Client: The target is an acetyltransferase from Gammaproteobacteria: MVRAVEIKEALVTYQAIHHPMEKMFTVVLDQGHEAKVTYSQQGMVLHLDYSEVPEALRGKGYGGTMMEAVLHAIEQEGFKVVPECSYIKHYMDTHKDWAHLRAS

The starting binder is: QLRITIYLNKFLDGTFSARMLVEEEKPRFFLMNYRDGRIVRIRVSRDVNGEIIMIPVDKEFYEKLSEEEKEFIELLKEAFLDFVRRNQ

The predicted pose of the binder on its target:
């Protein structure tokens, strides 16, 4: 059997902070800017309904930075995801290594 | 043809994650987390009722893994622990 093995290494320098009272995650980015993802919750399932990268940082890859940090935090806290935001749905559809977090 | 992609990440909180995607006709996923000097979580994807779900690998389930699943877990574990060692 022929295999192709690719290894992708990353030192993720950003961290999502979970704000349960506000039902959101924030990620401090560069230049004092902050990304956020909001949700509604049903048990252990988070319905991710909105995401935002500050306009000053758009088009520079920070959407992926936001998603990696937030999905990592969600996984660490034991939640599942329903991606209701179109950006998040597309991100998870094209990054199948996060498929295990989907509730449906 | 079998394609394997291994993603190795270090996070600011001092934890590490590893994800392995194995692609043939259906994707298979293997996941590991490292914290406090040890691997604290291992997960294996399986088809259940037509859906891919993650099944934790612990003492109860480890003995029920296929030999192929064990081989993939050992491949991921070797790459992961090498990465952790290099980045502590």
């Amino acid at each position: 059997m022929v295999r192709a093995v690719e290894i992708k290494e990353a030192l993720v320098t950003y961290q999502a902070i979970h704000h349960p009272m506000e039902k959101m995650f924030t990620v401090v980015l560069d230049q004092g800017h902050e990304a956020k993802v909001t949700y509604s919750q049903q048990g252990m399932v988070l319905h991710l309904d909105y995401s935002e990268v500050p306009e000053a940082l758009r088009g520079k890859g920070y959407g992926g930075t936001m998603m990696e940090a937030v999905l990592h935090a969600i996984e660490q806290e034991g939640f599942k995801v329903v991606p209701e935001c179109s950006y998040i749905k597309h991100y998870m559809d094209t990054h199948k290594d996060w498929a295990h977090l989907r509730a449906s | 043809q079998l394609r394997i992609t291994i993603y190795l990440n270090k996070f600011l909180d001092g934890t590490f994650s590893a994800r392995m995607l194995v692609e043939e006709e259906k994707p298979r996923f293997f996941l590991m987390n490292y914290r406090d000097g040890r691997i604290v979580r291992i997960r294996v994807s399986r088809d259940v009722n037509g859906e891919i779900i993650m099944i934790p690998v612990d003492k109860e389930f480890y003995e029920k893994l296929s030999e192929e699943e064990k081989e993939f877990i050992e491949l991921l574990k070797e790459a992961f622990l090498d990465f952790v060692r290099r980045n502590q």

Consultant: Every structure and binding effect discussed here is computed, not measured.

Client: The first trial changes the binder by R3Q/L8F/F29M. What happens?

Consultant: These strand residues have no contacts to compare, since the starting binder has no reliable placement. The variant scores above it and becomes the working design. Binder F8 lies against target I7 and E9, with backbone hydrogen bonds to target K8 and A10. Binder M29 meets target D97 and H100, while Q3 grazes target A4 and E6. No single change can take the credit.

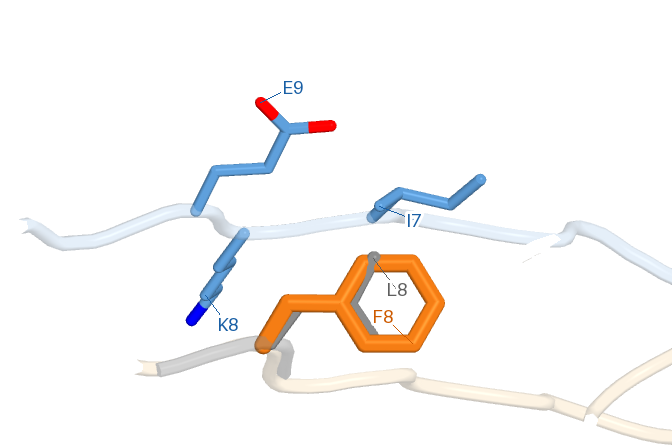
L8F is shown with the old side chain gray, the new one orange, and target I7, K8 and E9 blue. Here and below, any dashes link polar atoms that lie close in one sampled model; the text goes by what most predictions agree on, which may be fewer bonds.

Client: What about I6K/L21Q/F83K?

Consultant: Binder I6 pairs with the target's strand and touches its I7, L21 meets target K96, and F83 meets target E9. The variant scores far below the working design and has no dependable pose. Making three hydrophobic residues polar may undermine both interface and fold.

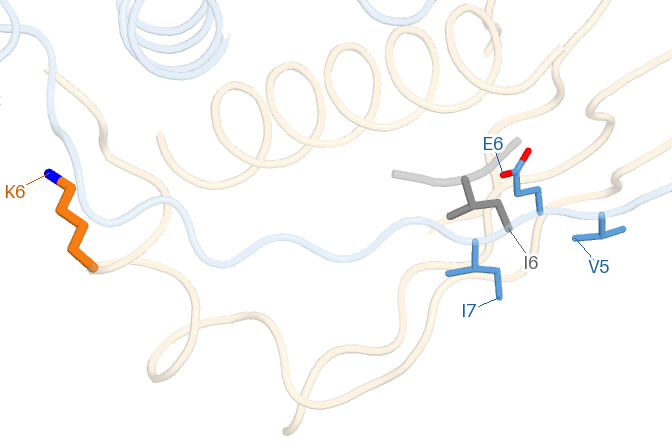
I6K is overlaid on the earlier pose beside target V5, E6 and I7.

Client: And M29D/L31V, in the third strand?

Consultant: Both old residues touch target H100, and M29 also reaches target D97. The pair is predicted to be very harmful, leaving the binder's position uncertain. Aspartate may repel target D97, and valine may be too short, but their effects aren't separated.

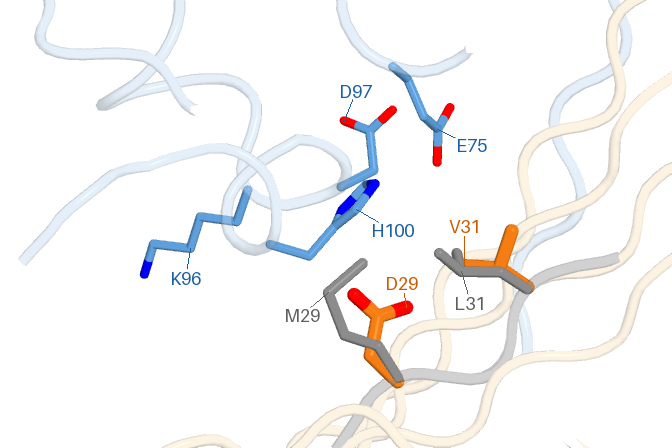
M29D/L31V is overlaid on the earlier pose near target E75, K96, D97 and H100.

Client: How does L2F/K10E fare?

Consultant: These sit toward opposite ends of the first strand, both bonded to the target's backbone, with L2 against target R3 and K10 against target L11. The result scores far below the working design, without a clear placement. Both replacements could still form backbone bonds, so side-chain bulk or charge is the likelier problem.

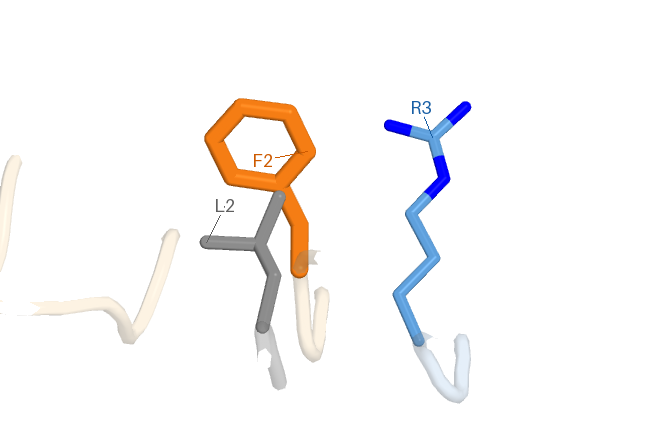
L2F is overlaid on the earlier pose next to target R3.

Client: What does R86Y do?

Consultant: Binder R86, in the second helix, forms a salt bridge with target E9. The change is predicted to be harmful, and no reliable complex emerges. Tyrosine has no positive charge, so the lost pairing is a plausible cause.

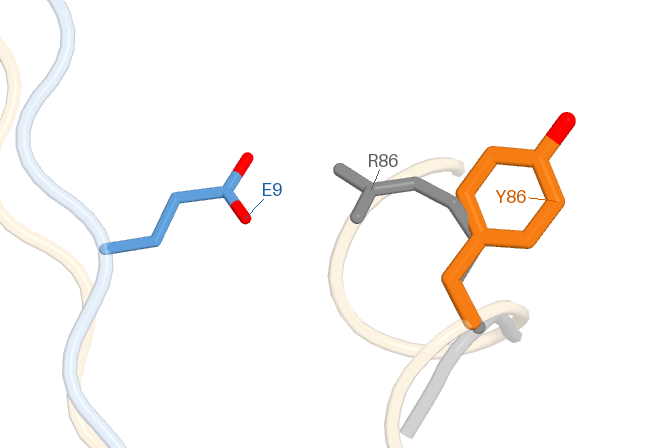
R86Y is overlaid on the earlier pose beside target E9.

Client: And E51Y/I52V/R86H?

Consultant: In the sixth strand, binder E51 grazes target K80 and S104, and I52 grazes target K80 and H100. R86 supplies that salt bridge. This combination scores far below the working design, with its placement unresolved. Histidine, being mostly neutral, probably replaces arginine poorly, though the strand changes may contribute.

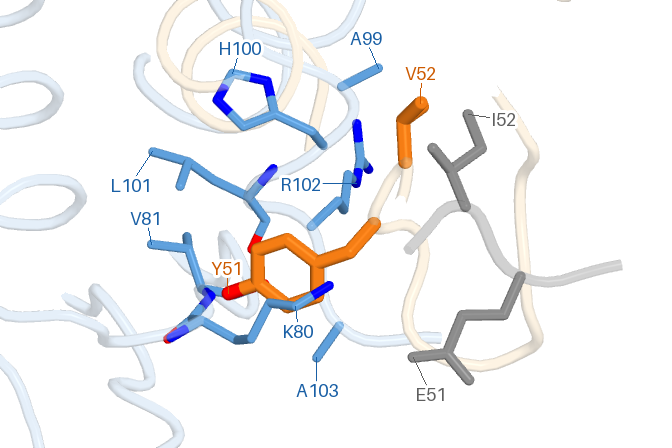
E51Y/I52V is overlaid on the earlier pose near target K80, A99 and H100.

Client: What comes of F8Y/N9W/F83K?

Consultant: Binder F8 touches target I7 and E9, N9 touches target V12, and F83 rests against target E9. The variant scores below the working design and lacks a trustworthy pose. Larger residues might crowd the paired strands, or lysine might disturb the helix's packing.

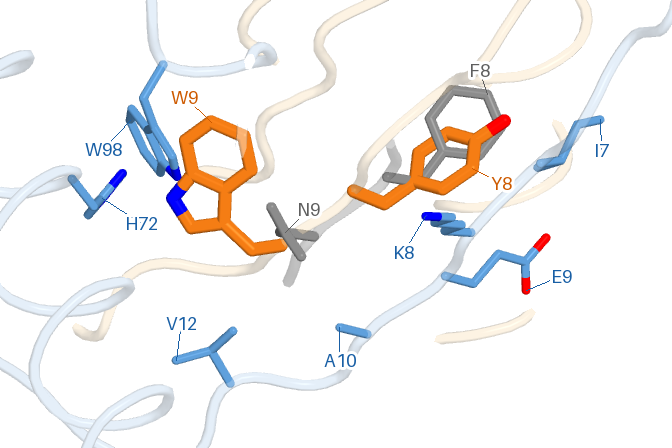
F8Y/N9W is overlaid on the earlier pose near target I7, E9 and V12.

Client: What if F8L restores the starting leucine?

Consultant: Binder F8 sits against target I7 and E9, within the strand pairing. Leucine scores far above it and is carried forward. It keeps the same contacts, while binder L2 gains a backbone bond to target V2, and I52 bonds to target K80 and touches target A99. The smaller side chain may let the binder seat better. The first trial's gain therefore appears to come from R3Q, F29M or both.

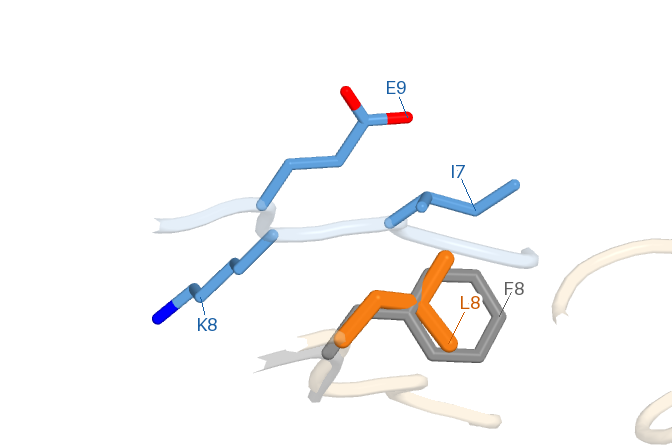
F8L is shown with target I7, K8 and E9.

Client: How about R19G/A79L?

Consultant: From the second strand, binder R19 forms salt bridges with target E68 and D97 and leans on target W98. Helical A79 only brushes target I7. Together the changes are predicted to be very harmful, with no convincing pose. Glycine removes the charge that suits this acidic patch and may loosen the strand, while leucine could add crowding.

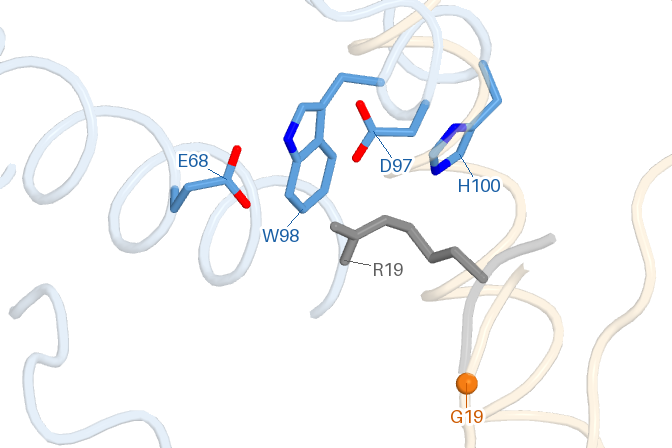
R19G is overlaid on the earlier pose near target E68, D97, W98 and H100.

Client: And F83S by itself?

Consultant: Binder F83 now lies against target E9 and L11. Serine scores far below it, and the binder has no reliable placement. A small polar group probably cannot replace the ring's broad contact with the target's leucine and the carbon stem of its glutamate.

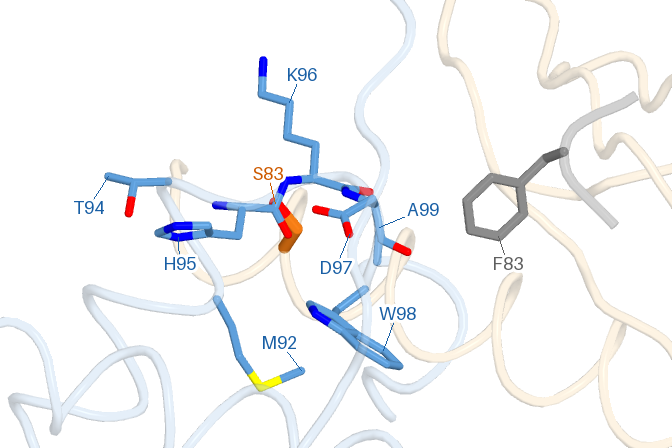
F83S is overlaid on the earlier pose, with target residues including K96, D97 and W98.

Client: What happens with L8M/L21R?

Consultant: Binder L8 contacts target I7 and E9, and L21 contacts target K96. The pair is predicted to be very harmful, leaving the complex uncertain. Arginine could repel that lysine, and flexible methionine could fit less snugly, but neither is tried alone.

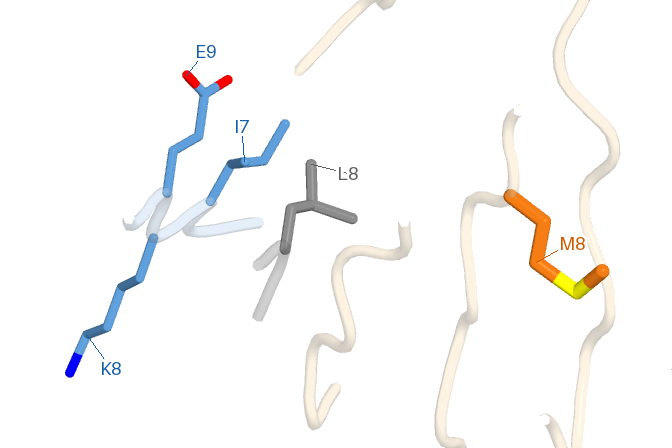
L8M is overlaid on the earlier pose beside target I7, K8 and E9.

Client: What about L75F, in the second helix?

Consultant: Binder L75 makes only glancing contact with target R3. The variant scores below the working design, although the new ring reaches target V5. The contacts don't explain the decline.

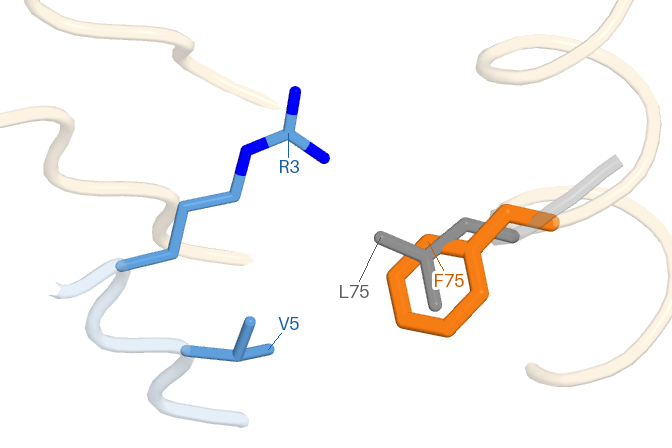
L75F is shown with target R3 and V5.

Client: How does L21F/M29Y fare?

Consultant: Binder L21 touches target K96, and M29 now touches target D97. The pair is predicted to be very helpful and joins the working design. F21 spans both of those target residues, while Y29 lies against target D97 and H100 and hydrogen-bonds to the backbone of target K96. Binder L31 also gains contact with target E75, and N33 bonds to target Q76, though I52 leaves target A99. The rings probably cover this helical surface more fully, with the hydroxyl adding a polar anchor, but their separate contributions are unknown.

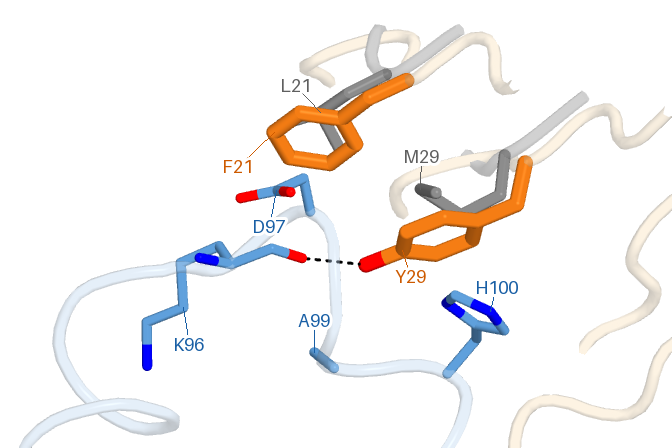
L21F/M29Y is shown with target K96, D97, A99 and H100.

Client: And I6V/F11T/N87D?

Consultant: Binder I6 has backbone bonds to target E6 and K8, F11 covers target T13, Q15 and H72, and N87 touches target L11. This set scores far below the working design. V6 loses the bond to target E6, T11 only skims target Q15 and H72, and D87 has no lasting contact. Binder L12 gains target Q15, but E51 stops resting against target K80. Thinner contact at several sites probably accounts for the drop.

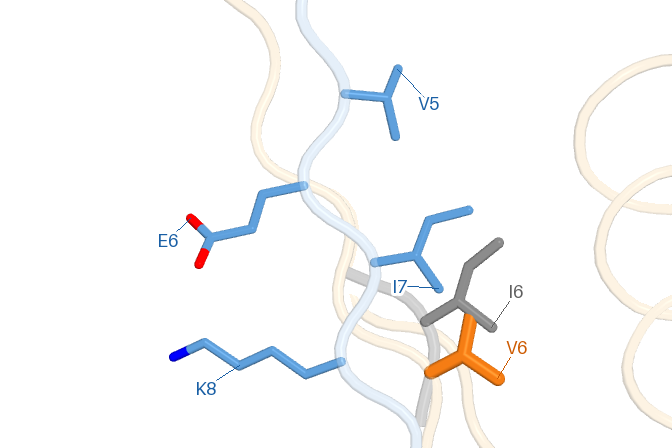
I6V is shown with target V5, E6, I7 and K8.

Client: What does S17T do?

Consultant: Binder S17, in the second strand, just reaches target H72. Threonine is predicted to be very harmful. It makes no steady target contact, and binder Q1, Y7 and D13 lose interactions with target V2, D97 and Q15, respectively. The extra methyl group may disturb nearby packing, but the local contacts hardly explain so large an effect.

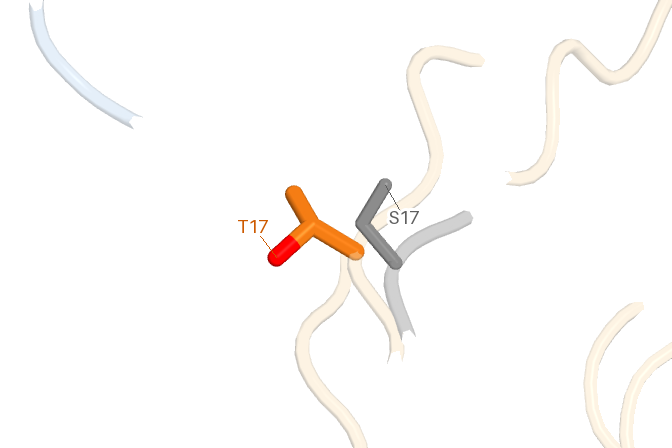
S17T is shown with the old binder laid onto the new pose and no target residue close enough to draw.

Client: What about L8V?

Consultant: Binder L8 rests against target I7 and E9, with backbone bonds to target K8 and A10. Valine scores far below leucine. The pose shifts: V8 bonds to target A10 and V12, and binder L2 pairs with target E6 while losing target V2. The strand seems to slip by two residues, perhaps because short, branched valine cannot supply the packing that holds it in register.

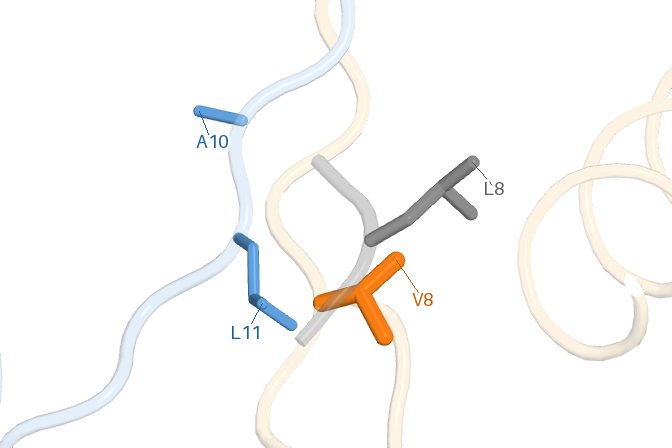
L8V is shown near target A10 and L11, with the old binder laid onto the new pose.

Client: And R41T/F83K/N87L?

Consultant: Binder R41 hydrogen-bonds from a loop to target Q76, F83 touches target E9 and L11, and N87 also meets target L11. The variant scores far below the working design and cannot be placed reliably. Losing the ring is a plausible cause, given F83S, though the other changes may matter too.

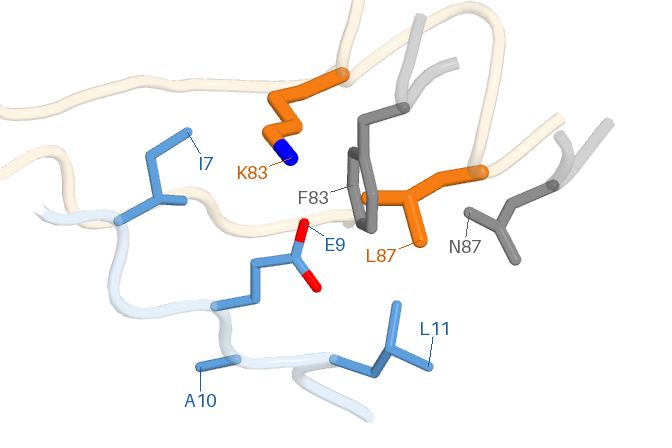
F83K/N87L is shown with target I7, E9, A10 and L11.

Client: Which design is best overall?

Consultant: The one carrying R3Q/L21F/F29Y relative to the start, which it scores far above: QLQITIYLNKFLDGTFSARMFVEEEKPRYFLMNYRDGRIVRIRVSRDVNGEIIMIPVDKEFYEKLSEEEKEFIELLKEAFLDFVRRNQ

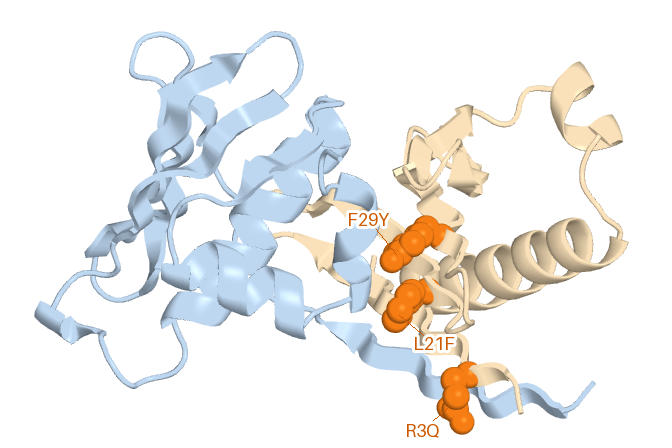
The final complex is shown with the target pale blue, the binder pale orange, and side chains that differ from the start as orange spheres.

Client: What does this target want from a binder?

Consultant: The predictions favor a first strand that pairs, backbone to backbone, along the target from V2 to T13, using binder L2, I4, I6, L8 and K10, followed by L12 in the loop. Side-chain shape appears to matter even here: leucine at binder position 8 scores far above both phenylalanine and valine. Nearby, binder F11 offers a broad face to target T13, Q15 and H72.

Against target K96, D97 and H100, they favor binder F21 and Y29 together. A ring at position 29 seems insufficient by itself, since the starting design has one. They also favor a large hydrophobic side chain at binder position 83, over target E9 and L11.

Around these patches, the favored design matches charges: binder R19 with target E68 and D97, R86 with target E9, R43 with target E75, E51 with target K80, and E71 with target R3. Of those, only R86 is changed alone.

The predictions argue against removing that arginine, making binder F83 small and polar, or enlarging S17 to threonine or L75 to phenylalanine. Less certainly, because the changes come in groups, they discourage stripping the side chain from binder R19 or putting charges at binder positions 6, 21 and 29.